# Designing a minibinder for a Pseudomonas GrlR family regulatory protein

Target sequence: MSNGIFEVRFKSNRPDSGGGLVVIKDGSVNGGDANYLYQGNVPTESGKFSGQFKVSMWKPGNTNVTGHDNYTLDATGEINYESGTISLTGTVVGDSRMRVELAGNRIISAV

Starting binder, 63 residues: MKDKKEQFKFKDENGNIVSPGMTLEEFEEFLEILKKNGFEEEAEMLYRLYKEYAKELEEEEKQ

Predicted complex (target, then binder):
């Protein structure tokens, strides 16, 4: 089991595309940024994964990667607890033209 | 940090600078939202990170 706090960032055309913090706890992913909550699951061991992540607006703002206030991503990615890295790519459920890419690094291990 | 509108930064366990893209005010609101959604333990973990960072800055300013 690997718990930690990860900093995550969306990769986009814009240099200031934003970022956030998530807590990964027993495979559960919960966190967000100044405008959105992120919720989902990852494996508890290093490896590739697929799954859905829910993104919900909690505070209106100008940052809008997808044009949606609330959405679900169909994502595939990889988490490596030895190096403290996570990456994924996903598409918005119901709008497959919208692709996002996210990368993250562990900033604090264990709780 | 006295200005709640300023973005804050801290060093991670490897010495890299981390900027979560939030002001302190936004971070406090974010923690309350996590608690309301049933993620109180997650909010407490993130709050400890903030307290350690703020304490380090206050000690540097007193030097």
């Amino acid at each position: 089991m690997s718990n930690g706090i990860f900093e995550v960032r969306f990769k986009s055309n814009r240099p200031d595309s934003g970022g956030g913090l998530v807590v990964i706890k027993d495979g559960s992913v919960n966190g967000g940024d100044a405008n959105y909550l992120y919720q989902g699951n990852v494996p508890t061991e290093s490896g590739k994964f697929s799954g859905q992540f829910k993104v919900s607006m909690w505070k209106p703002g100008n940052t809008n990667v997808t044009g949606h206030d609330n959405y679900t991503l169909d994502a595939t990615g990889e988490i490596n607890y030895e190096s403290g890295t996570i990456s994924l790519t996903g598409t918005v459920v119901g709008d497959s033209r919208m692709r996002v890419e996210l990368a993250g690094n562990r900033i604090i291990s264990a709780v | 940090m006295k200005d709640k509108k300023e973005q804050f930064k801290f060093k991670d366990e490897n010495g890299n600078i981390v900027s979560p893209g939030m002001t302190l005010e936004e971070f406090e609101e974010f923690l309350e939202i996590l608690k309301k959604n049933g993620f109180e333990e997650e909010a407490e973990m993130l709050y400890r990170l903030y307290k350690e960072y703020a304490k380090e800055l206050e000690e540097e300013e007193k030097q």

The target site is a sheet face carrying Ile5, Leu21, Val23, Leu37 and the flat Gly31–Gly32 patch. Around it lie Glu7, Arg9, Lys25, a loop with Trp58 and Lys59, and a terminal segment from Ile107 to Val111. The binder has two short strands and two helices.

All structures and outcomes here are computed, and none rests on a binding measurement. Each candidate carries mutations in the binder and is compared with the parent, the best design so far.

## The strand edge and the sheet face

What follows from p.Glu13Lys, p.Pro20Ile and p.Glu42Ala?

Prediction: Affinity decreases, and no reliable pose emerges. In the parent, Glu13 hydrogen-bonds to target Ile107 and Ser109, while Pro20 and Glu42 rest on target Leu21 and Val23. Charge reversal, a looser loop or lost packing could each contribute.

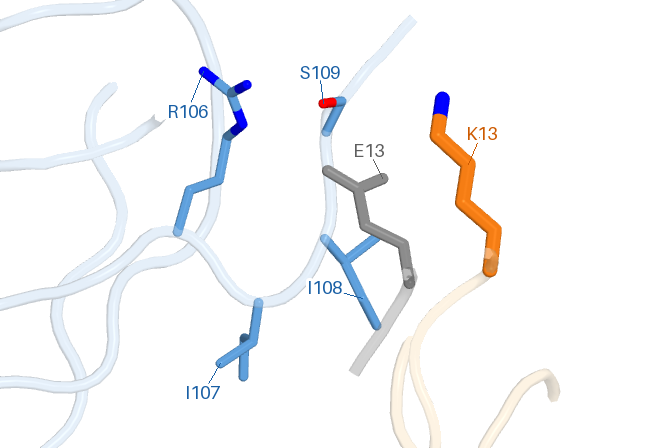
Close-up of p.Glu13Lys near target Ile107 and Ser109, with the old side chain gray, the new one orange and target residues blue. Throughout, dashed lines are the polar contacts of just the one model drawn; the text counts only contacts that most of the models share.

How do p.Met22Glu, p.Phe30Trp and p.Leu46Tyr fare?

Prediction: Affinity falls sharply, leaving the pose uncertain. Met22 normally meets target Asp33, which may repel a glutamate. Phe30 covers the target's glycine patch and Leu46 its aliphatic cluster, where larger rings may not fit.

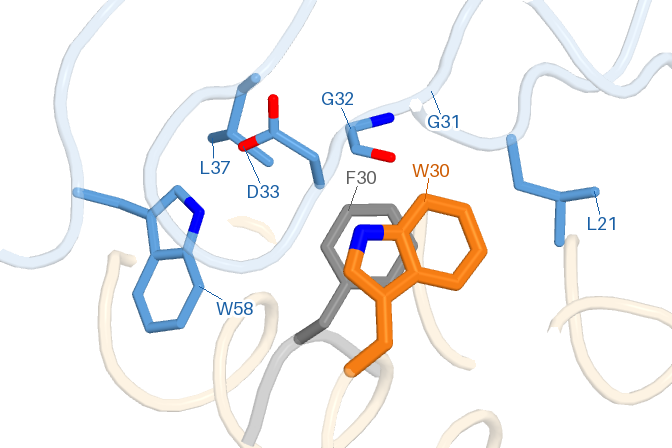
Close-up of p.Phe30Trp with target Gly31, Gly32, Leu37 and Trp58.

What about p.Phe10Asn, p.Glu13Leu and p.Leu46Glu?

Prediction: The decrease in affinity is large, again without a dependable pose. Polar groups replace nonpolar ones facing target Ile107 and Leu21, and leucine at 13 offers target Ser109 no side-chain hydrogen bond.

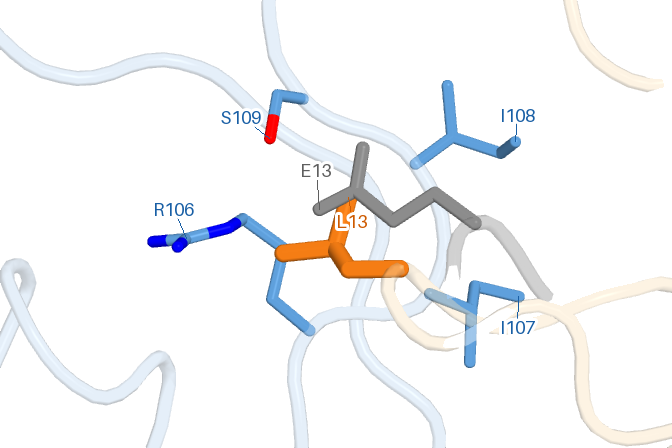
Close-up of p.Glu13Leu, laid onto the earlier design's pose, near target Ile107 and Ser109.

## The helices and the central loop

What do p.Glu29Lys and p.Met45Leu do?

Prediction: Affinity is essentially unchanged, and the parent stays. Position 29 loses its salt bridge to target Lys59, but binder Glu26 forms one, perhaps compensating. Leu45 trades target Ile5 and Val23 for similarly nonpolar Ile108 and Val111.

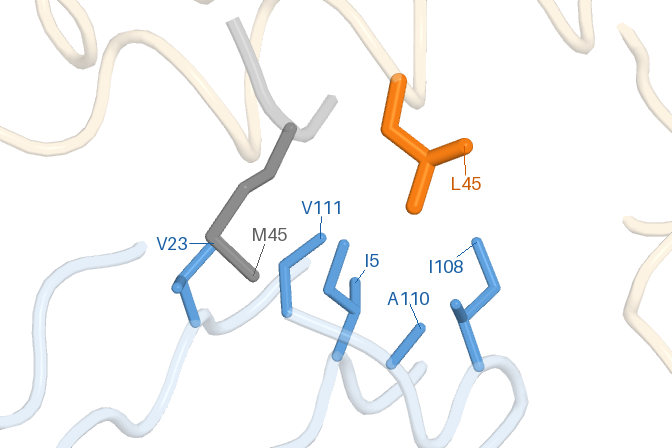
Close-up of p.Met45Leu with target Ile5, Val23, Ile108 and Val111.

What happens with p.Gly21Asp, p.Met45Ala and p.Leu46Ile?

Prediction: Affinity increases, and this candidate becomes the parent. Where glycine only grazed target Ala34, Asp21 pairs with target Arg9 and hydrogen-bonds to target Gly19. Ala45 now meets target Val111, Ile46 keeps target Ile5, and binder Phe27 reaches target Leu21. The new polar bonds are a plausible cause, though no mutation is tested alone.

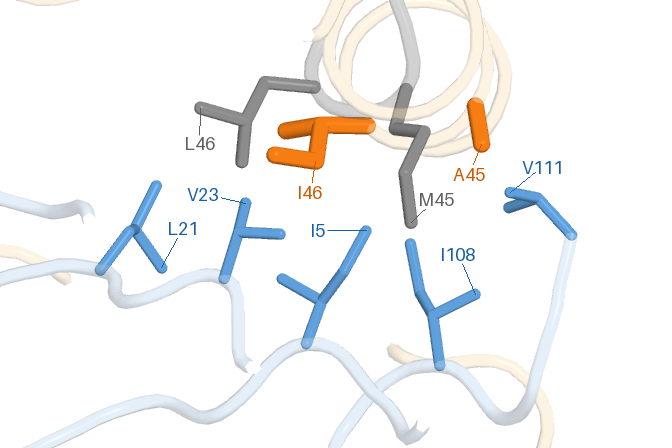
Close-up of p.Leu46Ile and p.Met45Ala with target Ile5, Leu21, Val23 and Val111.

How does the binder respond to p.Glu13Asp, p.Ser19Glu and p.Ile33Gly?

Prediction: Affinity drops steeply. Asp13 gains a salt bridge to target Arg106, but the pose shifts. Glu19 loses the backbone hydrogen bonds to target Glu7 and Arg9. Gly33 gives up packing against target Leu37 and Trp58, and may weaken helix 1.

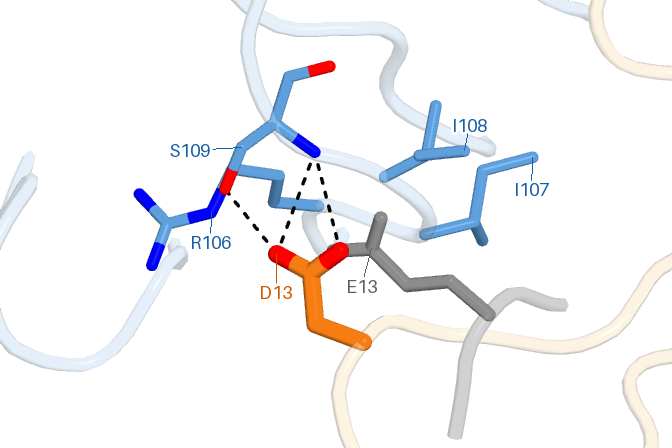
Close-up of p.Glu13Asp with target Arg106, Ile107 and Ser109.

## The two strands and the rim

What comes of p.Asp12Ile and p.Glu26Gln?

Prediction: Affinity decreases greatly, with no settled pose. Isoleucine adds branched bulk where Asp12 meets target Ile107, and glutamine removes a negative charge beside target Lys59. Either could matter.

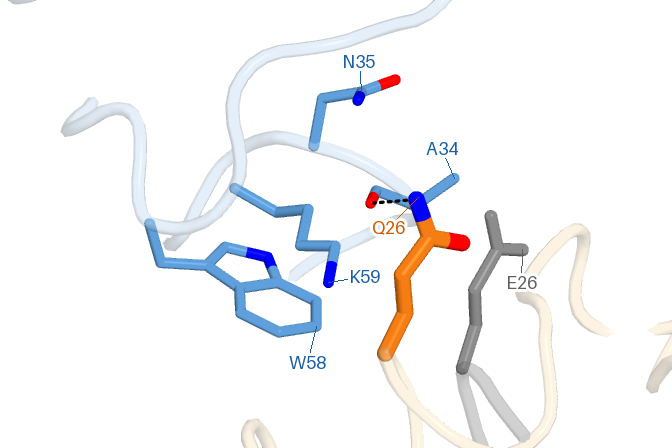
Close-up of p.Glu26Gln near target Trp58 and Lys59.

And p.Asp12Phe with p.Val18Arg?

Prediction: A large decrease in affinity follows, and the binder cannot be placed reliably. Both original residues lie against target Ile107, so bigger replacements may crowd it, even though arginine could in principle pair with target Glu7.

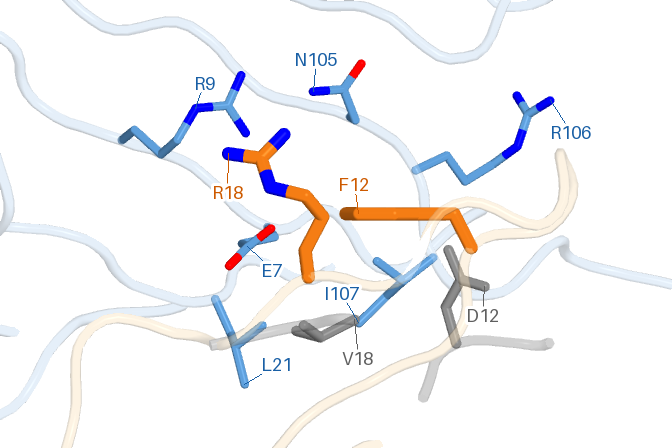
Close-up of p.Asp12Phe and p.Val18Arg near target Glu7 and Ile107.

What is the effect of p.Asn37Gln and p.Glu40Lys?

Prediction: Affinity increases, and both mutations carry forward. Neither original residue has a lasting target contact. The longer Gln37 just brushes target Asn30, Leu37 and Gln39, while Lys40 stays clear, so contacts explain little.

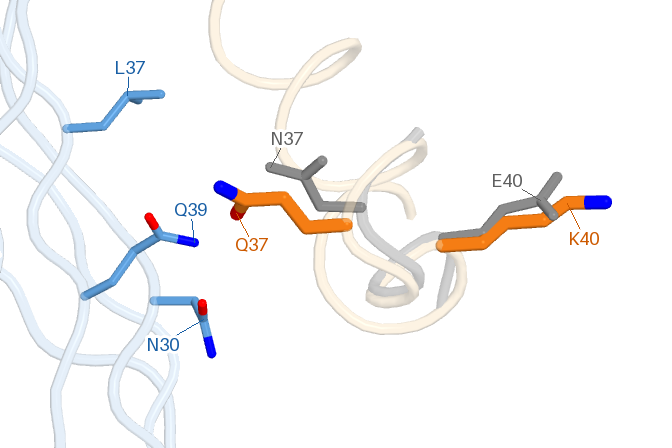
Close-up of p.Asn37Gln and p.Glu40Lys with target Asn30, Leu37 and Gln39.

How do p.Asp12Ala, p.Ile17Val and p.Lys62Leu compare?

Prediction: Affinity decreases. Ala12 still meets target Ile107, and position 62 remains away from the target. Val17 loses a faint contact with target Glu7, and binder Ser19 loses its backbone hydrogen bond to that residue. The cause is unclear.

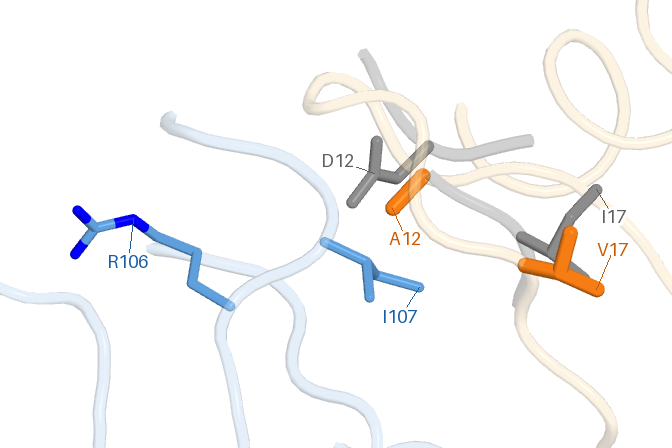
Close-up of p.Asp12Ala and p.Ile17Val with target Arg106 and Ile107.

## Helix 1 and the strand edge

What follows from p.Glu13Pro, p.Phe30Gln and p.Gln37Leu?

Prediction: Affinity falls markedly. Proline, which has no backbone NH, loses the hydrogen bonds to target Ile107 and Ser109. Gln30 bonds to the backbone of target Asp33 but abandons target Leu21, Leu37 and Trp58, probably a poor exchange. Binder Leu37 remains peripheral.

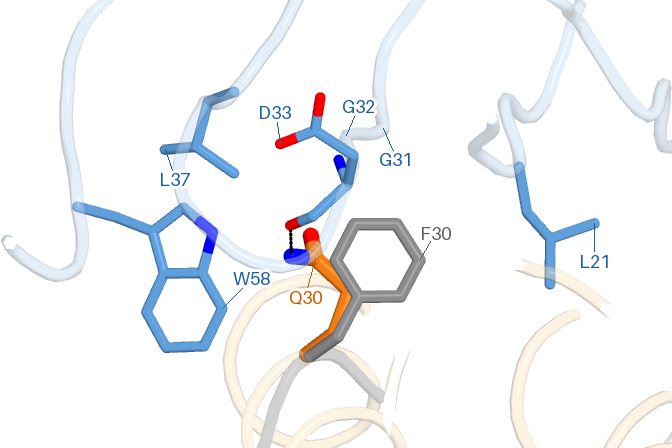
Close-up of p.Phe30Gln with target Leu21, Gly32, Asp33, Leu37 and Trp58.

What about p.Phe10Tyr, p.Glu26Ile and p.Glu29Tyr?

Prediction: Affinity is much lower, and no trustworthy pose appears. Both glutamates beside target Lys59 are gone, so neither can cover for the other. Tyr10 also brings a hydroxyl near nonpolar target Ile107.

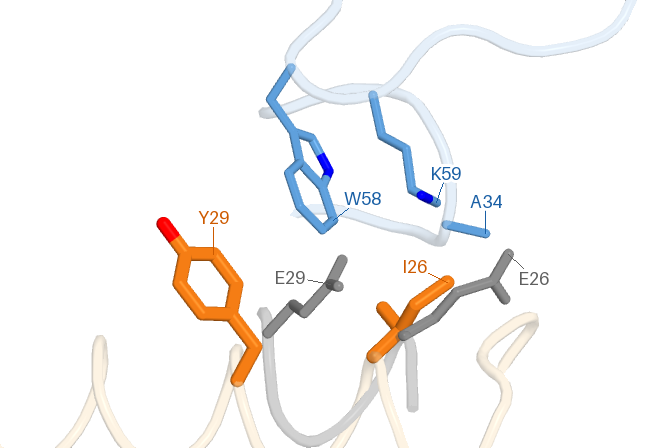
Close-up of p.Glu26Ile and p.Glu29Tyr near target Trp58 and Lys59.

What happens when p.Phe8Val accompanies p.Asp12Ala and p.Ile17Val?

Prediction: Affinity increases, making this the parent. Ala12 keeps target Ile107, and binder Phe10 and Ile46 gain packing on target Leu21, although backbone bonds to target Glu7 and Gly19 disappear. The same mutations at 12 and 17 fared worse alongside p.Lys62Leu, so the difference lies at 8 or 62. Neither holds a target contact, suggesting an indirect effect.

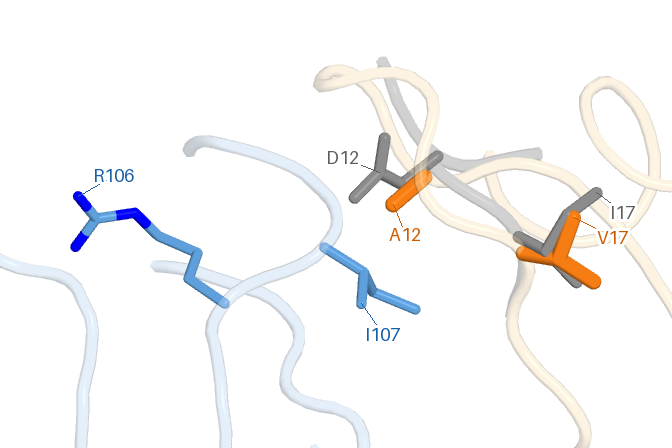
Close-up of p.Asp12Ala and p.Ile17Val beside target Arg106 and Ile107.

How do p.Ala12Met, p.Glu13Met and p.Phe30Tyr fare?

Prediction: Affinity decreases sharply. Met12 still touches target Ile107, but Met13 leaves the target, forfeiting its hydrogen bonds. Tyr30 bonds to the backbone of target Leu21 and Gly32 while losing target Trp58. The additions apparently fail to offset the losses.

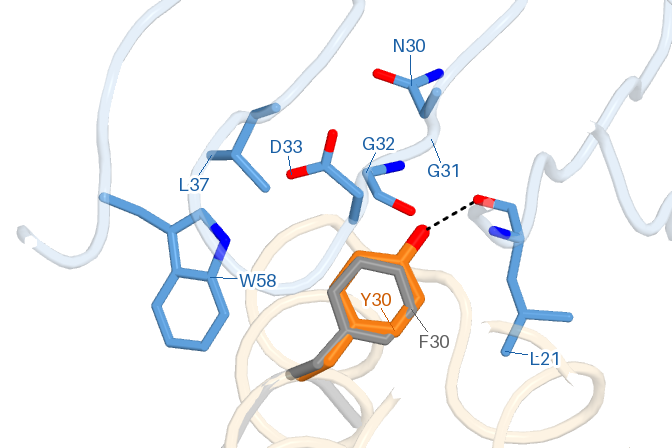
Close-up of p.Phe30Tyr with target Leu21, Gly32, Leu37 and Trp58.

What do p.Ala12Leu, p.Glu13Trp and p.Glu42Trp do?

Prediction: Affinity drops a long way, with the pose unresolved. All three add bulk near the target's terminal segment. Trp42 also cannot reproduce Glu42's salt bridge to target Lys25.

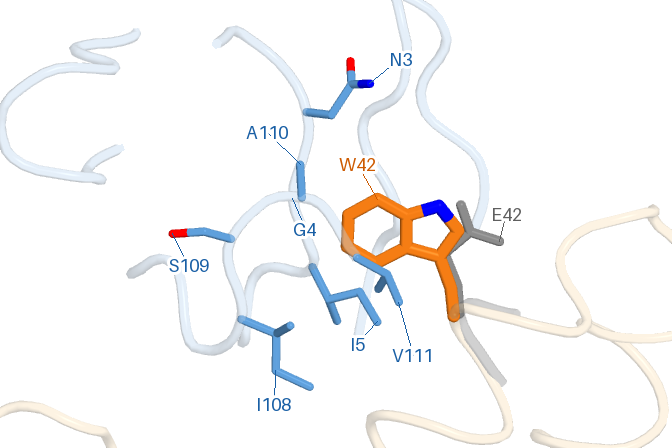
Close-up of p.Glu42Trp near target Ile5, Ile108 and Val111.

## Around the central loop

What does p.Phe27Trp do alone, in helix 1?

Prediction: It causes a large decrease in affinity. Tryptophan packs against target Leu21, which phenylalanine only skimmed. However, binder Val18 loses target Ile107, and Ser19 loses its backbone bond to target Arg9. The larger ring probably displaces the neighboring strand and loop.

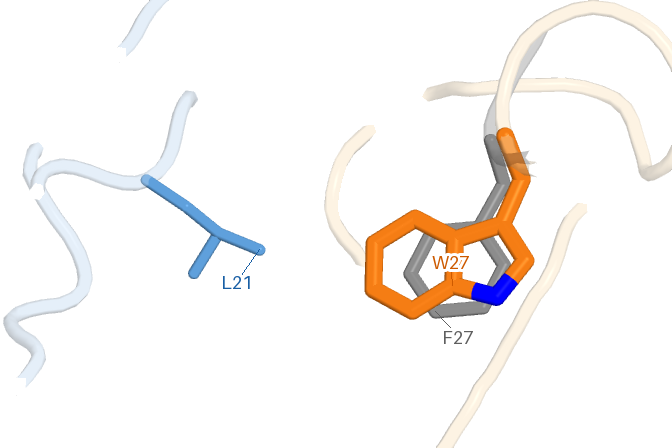
Close-up of p.Phe27Trp with target Leu21.

What comes of p.Pro20Arg and p.Ile33Leu?

Prediction: Affinity falls steeply. Arg20 keeps target Leu21 and adds a salt bridge to target Glu7, but binder Ser19 and Asp21 both lose their bonds to target Arg9. Leu33 keeps target Trp58 and loses target Leu37. Proline's rigidity may help organize this loop.

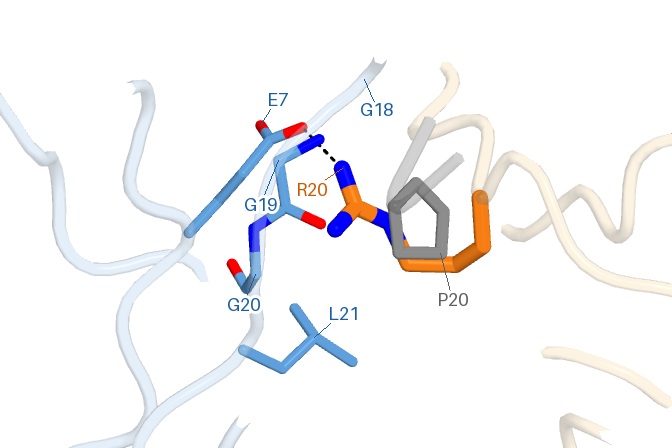
Close-up of p.Pro20Arg with target Glu7, Gly19 and Leu21.

And p.Lys2Phe with p.Met22His?

Prediction: Affinity decreases substantially. His22 retains methionine's contacts with target Asp33 and Ala34 and adds a hydrogen bond to the Asp33 backbone. Position 2 stays off the interface. The contacts do not account for this drop.

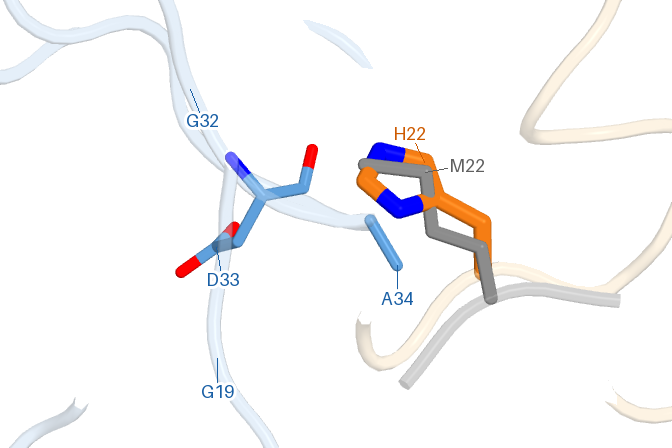
Close-up of p.Met22His with target Asp33 and Ala34.

What does p.Ser19His do alone?

Prediction: Affinity increases, and the mutation is kept. Ser19 makes a backbone hydrogen bond to target Arg9, and His19 adds one to target Glu7. Since these use the binder's main chain, histidine may help by positioning the loop.

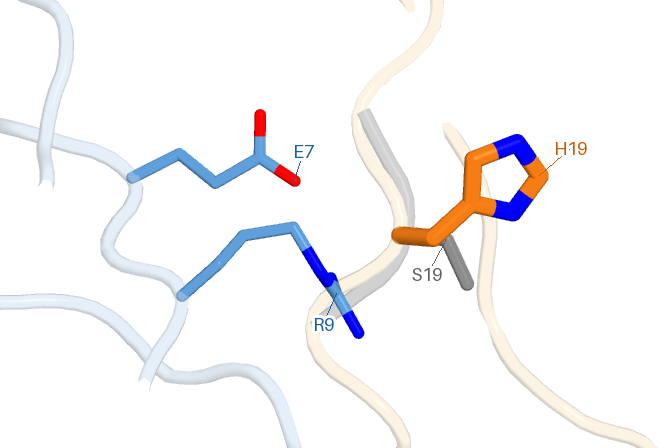
Close-up of p.Ser19His with target Glu7 and Arg9.

## What this target wants

The p.Ser19His candidate is the best overall, with a confidently modelled interface and far higher predicted affinity than the start. It also carries p.Phe8Val, p.Asp12Ala, p.Ile17Val, p.Gly21Asp, p.Asn37Gln, p.Glu40Lys, p.Met45Ala and p.Leu46Ile.

Final sequence: MKDKKEQVKFKAENGNVVHPDMTLEEFEEFLEILKKQGFKEEAEAIYRLYKEYAKELEEEEKQ

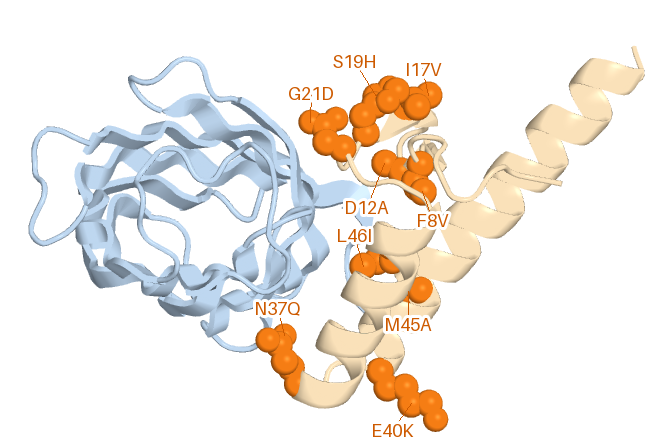
The final complex, with the target pale blue, the binder pale orange and side chains that differ from the start as orange spheres.

The predictions favor a snug nonpolar center: binder Phe30 over the target's glycine patch, Ile33 against target Leu37 and Trp58, and Ile46 on target Ile5 and Leu21. Around target Ile107, they favor binder Phe10, Val18 and a small residue at 12.

At the edges, they favor binder Glu13 bonded to target Ile107 and Ser109, and a His19–Pro20–Asp21–Met22 loop spanning target Glu7, Arg9 and Asp33. Acidic side chains suit target Lys59 (binder 26 or 29) and target Lys25 (binder 42). Apart from positions 19 and 27, these preferences come from combined mutations and are tentative.

The predictions disfavor tryptophan at 27, bulk at 12, replacing Glu13 or Phe30, and new polar bonds bought at the cost of existing packing or backbone pairing.